User: The target is an esterase from Legionella: MNIKVPFIENSIFSTVIEVRIGDINYGNHLGHDSVVSFLHEARVRFLKKLGYSELDIEGYGILVTNLIINYLNEAFYFDKILIKIGLGEVKRTSINLIYNAMIRETDKEVANAITTITFYDFTEQKVTRVPKGFLTSVGL

The starting minibinder is: DMKISLRRFQGQIAVVIETIDDDGDEQAFFFFFPNPGDASDITEDSPEFKKQAKKALKKFKKFLKNN

A model of the two together, with the target as the first chain:
């Protein structure tokens, strides 16, 4: 067993993204880079629901420092991808977000992933602490 | 079966490590460069890529060991 991504029992956010024709690779299915883009879109939607953006969370931004992803089942044009986001390890300057992506109509898991998001002060160009307001917003 | 490459993705640059797990499923680890603005001329031959690739491999192996 190589990389383990936990199952999300209590997701903090979910969204549905429809596969578009531009997301399809030459093999006639959802491309691996497109899956990564879907996770990014889901993260942006999650932050927006909290009143934030990736450039402005309590005055700081985030950078993705790591992504681990497992590609499980193929998805196709017009599939609707349900993406659930869960909260993983919380450190001083970073948080892991856990993703489960599945085809909504069939419950086939397309991918699972973990991103490490690290808080960054773009003005001072340095890593900074996870803002307390963000922690409160996700129930911590 | 490990493949290591440079990938530009959504305004960031990363070392990408691709492999196949024990179940035959494809998996990838992205290790993003720490300086988002400095990466425009980096190639896989650049010393900075080689430096970051070593860090990425170390972190990936640590992640596998802990999971």
């Amino acid at each position: 067993m190589n990389i383990k991504v936990p199952f999300i029992e209590n997701s903090i956010f979910s969204t549905v993204i429809e596969v578009r024709i531009g997301d399809i690779n030459y093999g006639n299915h959802l491309g691996h880079d497109s899956v990564v883009s879907f996770l990014h879109e889901a993260r942006v939607r999650f932050l927006k629901k909290l009143g934030y953006s990736e450039l402005d969370i309590e005055g700081y931004g985030i950078l993705v420092t790591n992504l681990i992803i497992n590609y499980l089942n193929e998805a196709f044009y017009f599939d609707k991808i349900l993406i659930k986001i869960g909260l993983g390890e919380v450190k001083r300057t970073s948080i892991n977000l856990i993703y489960n992506a599945m085809i909504r109509e069939t419950d086939k898991e397309v991918a699972n992933a973990i991103t490490t998001i690290t808080f960054y002060d773009f003005t001072e160009q340095k890593v900074t602490r996870v803002p307390k307001g963000f922690l409160t917003s996700v129930g911590l | 079966d490990m493949k290591i490459s440079l990938r530009r993705f959504q305004g960031q640059i990363a070392v990408v490590i691709e492999t196949i797990d024990d179940d035959g499923d494809e998996q990838a680890f992205f290790f993003f460069f720490p300086n988002p603005g400095d990466a425009s001329d980096i190639t896989e031959d650049s010393p900075e890529f080689k430096k970051q690739a070593k860090k990425a491999l170390k972190k990936f192996k640590k992640f596998l060991k802990n999971n």

Where do they meet?

Advisor: The binder's third strand pairs, backbone to backbone, with the target strand around Thr65 to Tyr71. The binder's helix covers target Ile3 and Ile68, while its first strand and the following loop reach the target helix bearing Asp33, Val36, Ser37 and His40. All structures and binding effects here are model predictions, not experimental findings.

User: Replacing binder residues, take Phe29His, Phe31Ile and Lys59His: keep or toss?

Advisor: Toss; predicted binding worsens. On the third strand, His29 hydrogen-bonds to target Asn66 but offers Ile68 a more polar partner, and position 31 still only grazes the target. In the helix, His59 loses lysine's bond to target Asn66. The blame can't be divided.

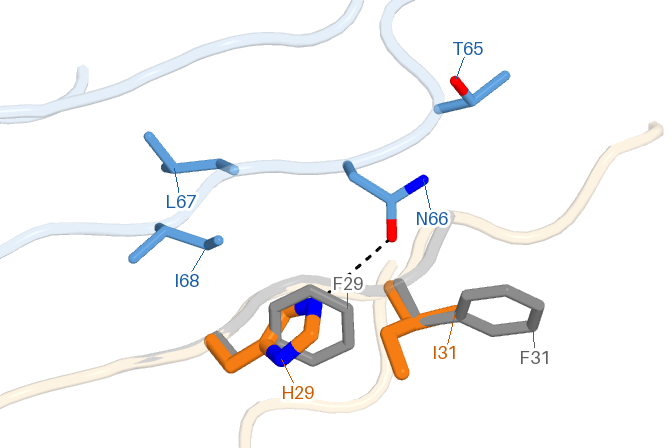
Phe29His and Phe31Ile by target Asn66 and Ile68, with old side chains gray, new ones orange and target residues blue. Each close-up shows one of several predicted models, with close polar atoms joined by dashes; the text counts only contacts that most of the models share.

User: Do Gln12Leu, Glu26Ala and Phe31Ile help or hurt?

Advisor: Neither, by prediction. Position 12, on the second strand, and position 31 had little contact to lose. Ala26 gives up target His32 but keeps the third strand's backbone bond to Tyr71, which needs no particular side chain.

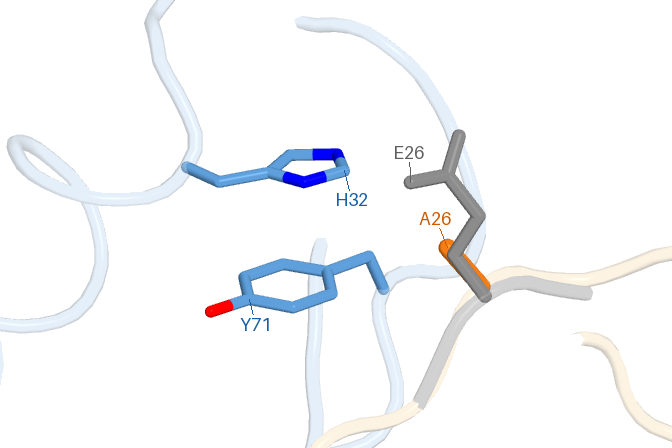
Glu26Ala beside target His32 and Tyr71.

User: Is the design with Phe29Trp, Phe30Met and Asn67Ala a downgrade?

Advisor: Yes, a large predicted downgrade. Trp29 shifts from target Asn66 toward Ile3, Met30 retains target Val36 and Leu67, and Ala67, at the binder's tail, makes no steady contact. Binder Lys59 also loses target Asn66. The two phenylalanines may simply fit better.

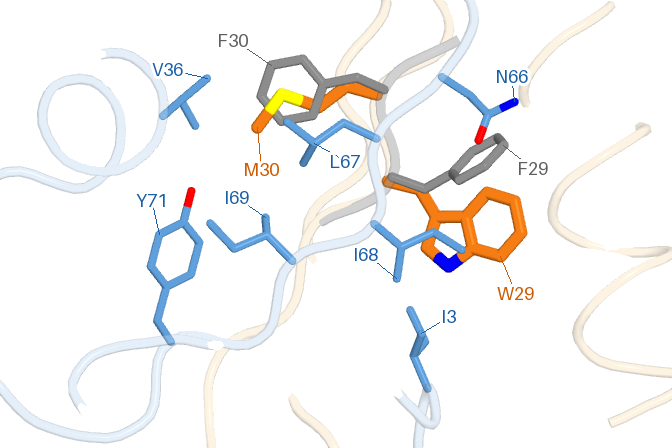
Phe29Trp and Phe30Met near target Ile3, Val36, Leu67 and Ile68.

User: Are Gln12Gly, Asp22Glu and Glu26Ile likely to harm binding?

Advisor: No, they are predicted to be neutral. Gly12 loses only a faint contact, loop residue Glu22 drops the bond to target Met1's backbone, and Ile26 holds Tyr71 without His32. Those contacts appear dispensable here.

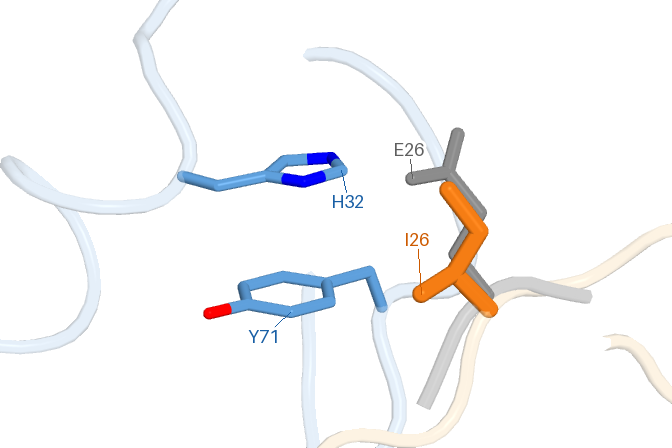
Glu26Ile next to target His32 and Tyr71.

User: Tighter or looser after Phe30Arg, Phe63Met and Asn67Glu?

Advisor: Much looser in the model, with no reliable pose to read contacts from. Phe30 lay against target Val36 and Leu67, an oily spot plausibly hostile to arginine's charge. But helix residue Phe63, which covered target Ile3 and Ile68, and the tail change too.

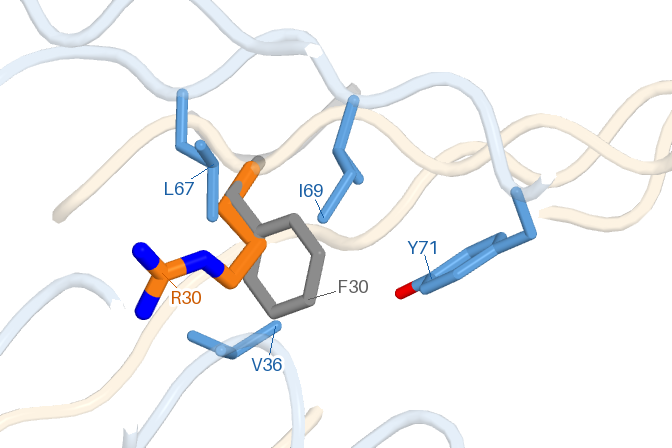
Phe30Arg, overlaid on the earlier pose, near target Val36 and Leu67.

User: Gln27Leu with Phe32Leu: keep or toss?

Advisor: Toss; computed binding worsens sharply. On the pairing strand, Leu27 reaches target Ile68 but cannot hydrogen-bond to Asn70. Leu32 keeps its backbone bond yet stops covering target Val64, Thr65 and Asn66, suggesting that this stretch suits a broad ring.

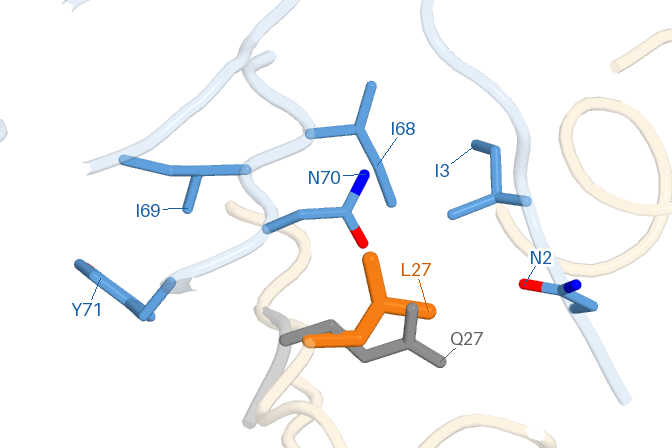
Gln27Leu among target Ile3, Ile68 and Asn70.

User: Do Glu26Ser, Phe30Trp and Lys59Asn help or hurt?

Advisor: They hurt, the model says. Ser26 loses target His32 and Asn59 loses target Asn66, though both contacts vanished in the Glu26Ala design without cost. That casts suspicion on the bulkier Trp30, although it still touches target Val36 and Leu67.

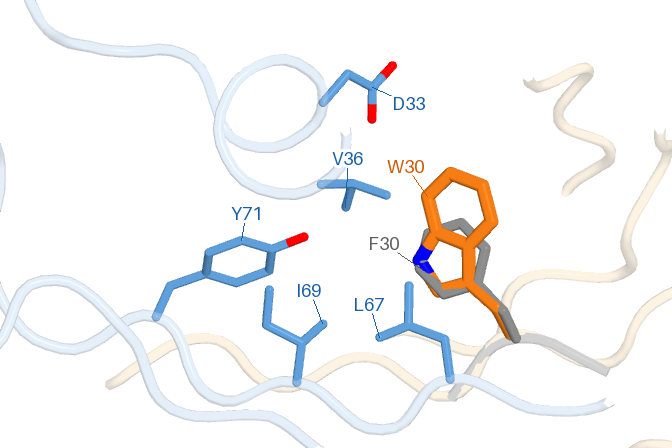
Phe30Trp against target Val36 and Leu67.

User: Should Phe9Val with Asn67Gln be considered a downgrade?

Advisor: No, a predicted upgrade, and it becomes the current lead. Val9, on the first strand, largely withdraws from target Val36 and Ser37. Gln67 packs against target Lys4 and hydrogen-bonds to its backbone, where asparagine only brushed it. The extra reach may help, though neither replacement appears alone.

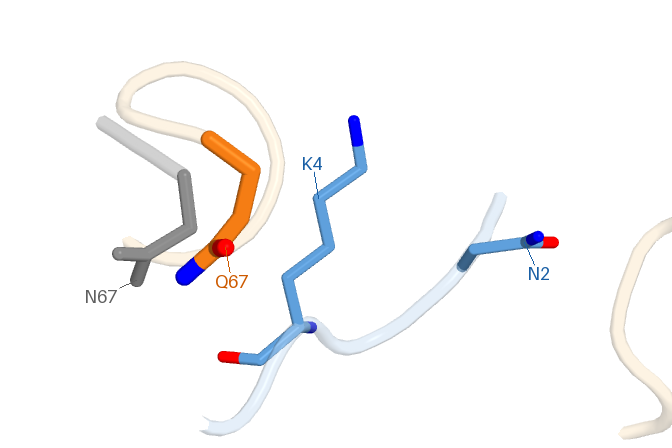
Asn67Gln near target Asn2 and Lys4.

User: On that lead, are Glu26Trp, Gln27Met and Phe30Leu likely to be harmful?

Advisor: Yes, harm is predicted. Trp26 loses target His32, and Leu30 stays on target Leu67 with a smaller side chain. Met27 lacks the amide that, in the current lead, bonds to the backbone of target Met1 and Ile3, a plausible cost.

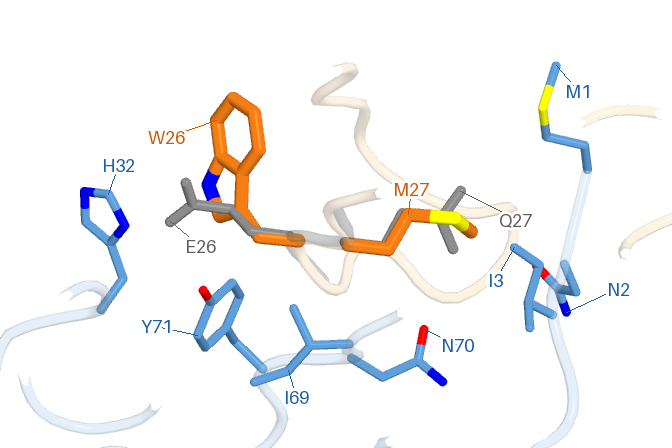
Glu26Trp and Gln27Met by target Met1, Ile3, His32 and Tyr71.

User: Tighter or looser after Asp25Gly and Gln67Leu?

Advisor: Looser, as modelled. Gly25 removes the third strand's contact with target Leu72 and may loosen the strand. Leu67 touches target Lys4 and Ile114, but its side chain cannot hydrogen-bond. Binder Gln27 also loses its bonds to the target's N-terminus.

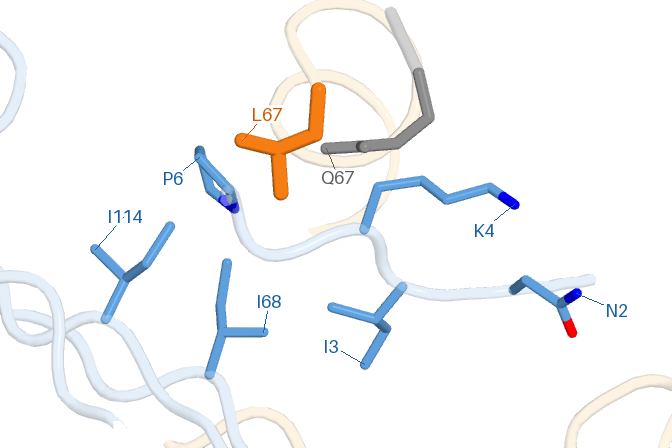
Gln67Leu near target Lys4 and Ile114.

User: Gln12Tyr, Ala28Tyr and Pro36Tyr: keep or toss?

Advisor: Toss; expected binding falls steeply. Tyr12 forfeits the lead's contacts with target Leu63 and Val64, and loop residue Tyr36 loses proline's packing against target Leu63 and Tyr120. Tyr28 adds contact with target Tyr71 but may crowd the paired strands.

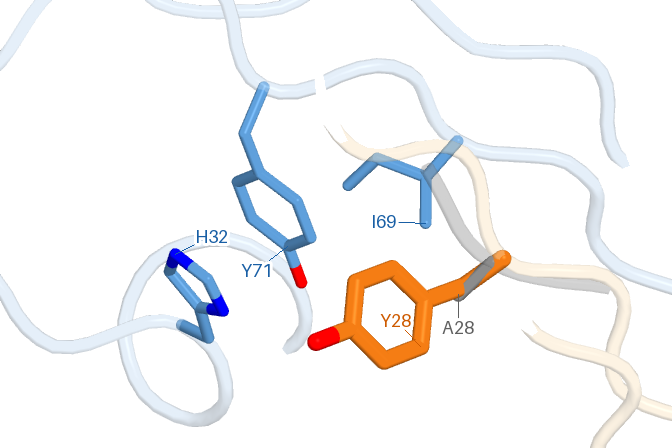
Ala28Tyr beside target His32, Ile69 and Tyr71.

User: Do Asp25Ile, Phe32Tyr and Pro36Asp help or hurt?

Advisor: They are predicted to hurt. Ile25 and Tyr32 preserve their predecessors' contacts, while Asp36 leaves target Leu63 and Tyr120. A charged residue seems a poor substitute for proline on that hydrophobic patch.

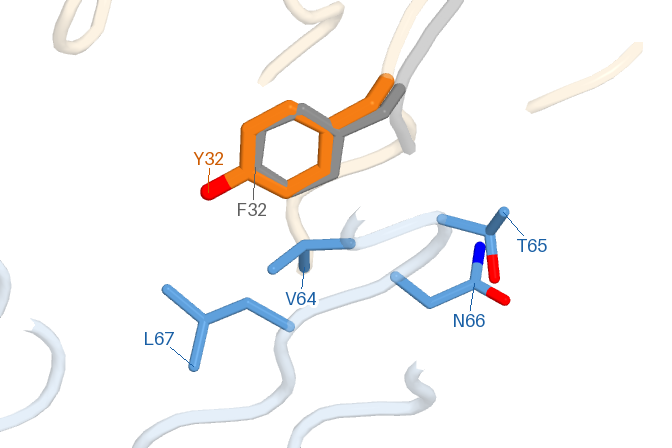
Phe32Tyr over target Val64, Thr65 and Asn66.

User: Do Glu26Ile, Phe31Asn and Phe32Tyr amount to a downgrade?

Advisor: No, a computed upgrade, so all three join the current lead. Ile26 and Tyr32 keep the existing contacts. Asn31 hydrogen-bonds to target Asn66, which phenylalanine hardly reached, and binder Phe30's backbone gains a bond there too. Pairing two amides makes chemical sense, but the credit is shared.

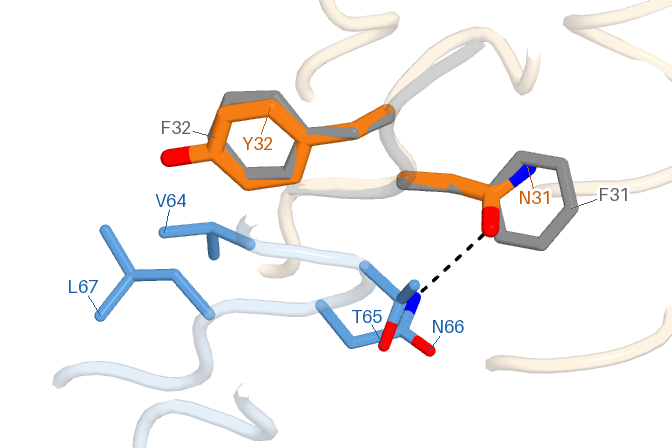
Phe31Asn and Phe32Tyr along target Val64 to Leu67.

User: From there, are Asn31Val and Leu64Asn likely to harm binding?

Advisor: Yes, the predictions suggest harm. Val31 loses the bond to target Asn66. In the helix, Asn64 keeps target Met1 but lets go of Ile3, a nonpolar side chain that leucine probably suits better.

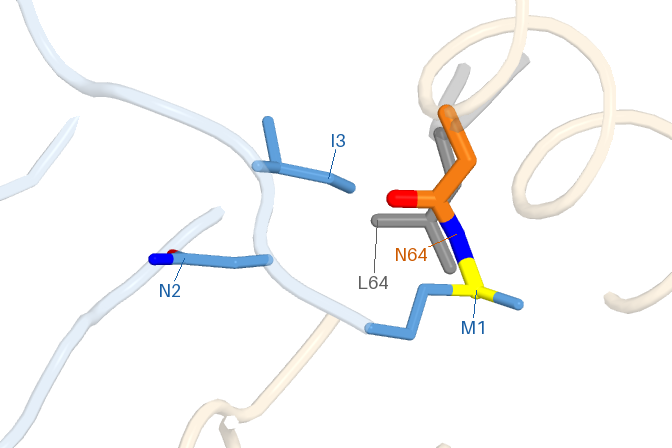
Leu64Asn by target Met1 and Ile3.

User: Tighter or looser after Arg7Tyr, Gln10Leu and Asn31Leu?

Advisor: Neither, really, in the model, so the lead stands. Tyr7, on the first strand, packs against target Asp33 and Val36, more than arginine now does. Loop residue Leu10 loses target His40, and Leu31 loses the Asn66 bond. Either that bond matters little or the new packing offsets it.

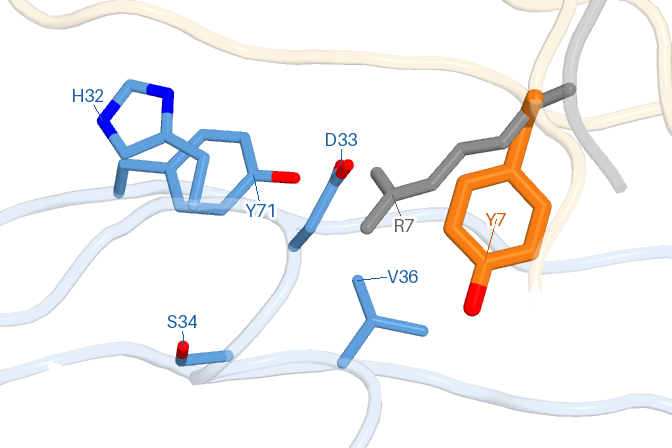
Arg7Tyr against target Asp33 and Val36.

User: Gln10Arg, Tyr32Glu and Leu64Lys: keep or toss?

Advisor: Toss; predicted binding worsens greatly. Arg10 gains hydrogen bonds to target Ser37 and His40, and Lys64 gains one to Met1's backbone while bringing charge near Ile3. Glu32 retains only target Thr65, uncovering Val64 and Asn66. The new bonds apparently cannot make up for what is lost.

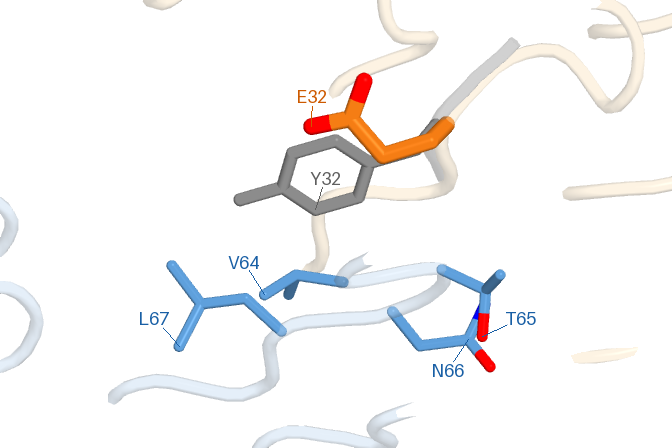
Tyr32Glu at target Val64, Thr65 and Asn66.

User: Do Asp21Arg, Ile26Phe and Lys59His help or hurt?

Advisor: They hurt badly, by prediction. Arg21, on the second strand, adds a bond to target Asn70, Phe26 keeps isoleucine's contacts, and His59 only skims target Asn66. Binder Gln27 loses target Met1 and Asn2, but the contacts don't explain so large a drop.

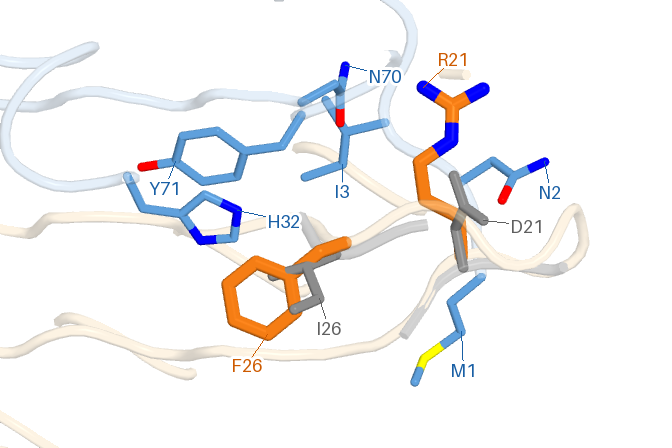
Asp21Arg and Ile26Phe near target Asn2, His32, Asn70 and Tyr71.

User: Is Arg7Glu with Asp22Glu a downgrade?

Advisor: No, the model sees a lateral move. Arg7 only grazed target Asp33, so reversing its charge forfeits little. Glu22 loses target Met1 but holds Asn2, again suggesting some tolerance in this loop.

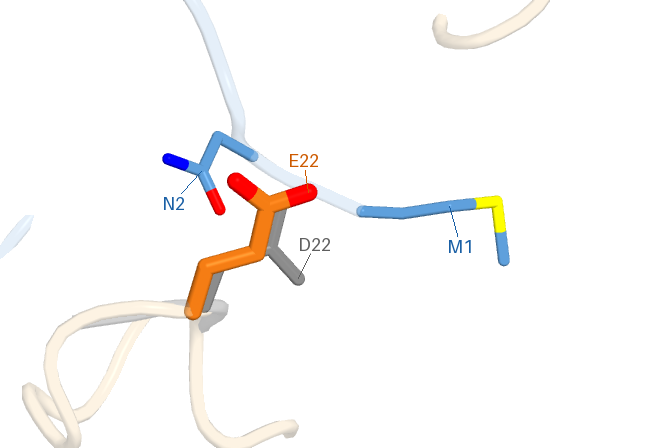
Asp22Glu beside target Met1 and Asn2.

User: Are Glu18Thr, Asp21Ser and Lys59Arg likely to be harmful?

Advisor: No, they are expected to be neutral. On the second strand, Thr18 sheds a marginal contact with target His32, and Ser21 eases off Asn2. Arg59 loses target Asn66 altogether, so lysine's bond appears inessential.

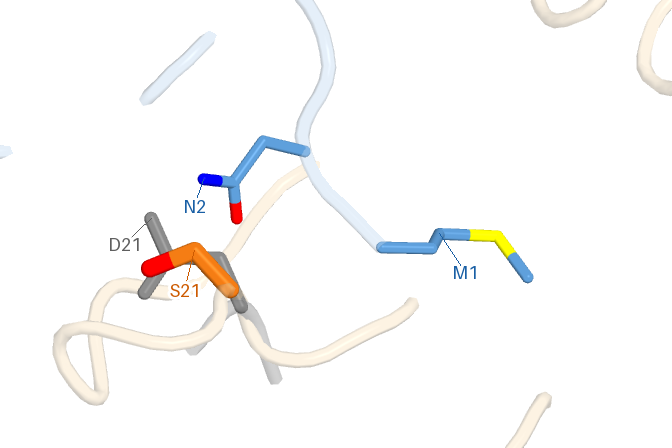
Asp21Ser near target Met1 and Asn2.

User: Which design comes out best?

Advisor: The current lead, carrying Phe9Val, Glu26Ile, Phe31Asn, Phe32Tyr and Asn67Gln. It is predicted to bind far better than the start, with a confidently modelled interface: DMKISLRRVQGQIAVVIETIDDDGDIQAFFNYFPNPGDASDITEDSPEFKKQAKKALKKFKKFLKNQ

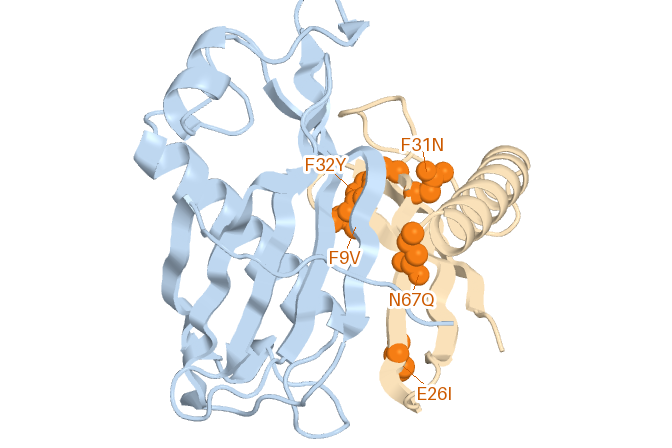
The final complex, with the target pale blue, the binder pale orange and side chains that differ from the start as orange spheres.

User: So what does this target want from a binder?

Advisor: The predictions favor a strand whose backbone pairs with target Thr65, Leu67, Ile69 and Tyr71. Along it, they prefer phenylalanine at binder positions 29 and 30, against target Ile68 and Leu67, an aromatic ring at 32 over Val64 to Asn66, and probably a small residue at 28. Binder Pro36 suits target Leu63 and Tyr120, while the helix's Phe60, Phe63 and Leu64 supply hydrophobic cover for target Ile3.

Amides are favored where polar partners lie: binder Gln27 and Gln67 at the target's N-terminal backbone and, less certainly, Asn31 at target Asn66. Binder positions 7, 18, 22 and 59 tolerate at least some change, and 26 accepts alanine or isoleucine.

The predictions argue against charged or polar residues at 30, 32, 36 and 64, and against trading away the glutamines' hydrogen bonds for nonpolar contact. Since replacements always came in groups, each preference is an inference.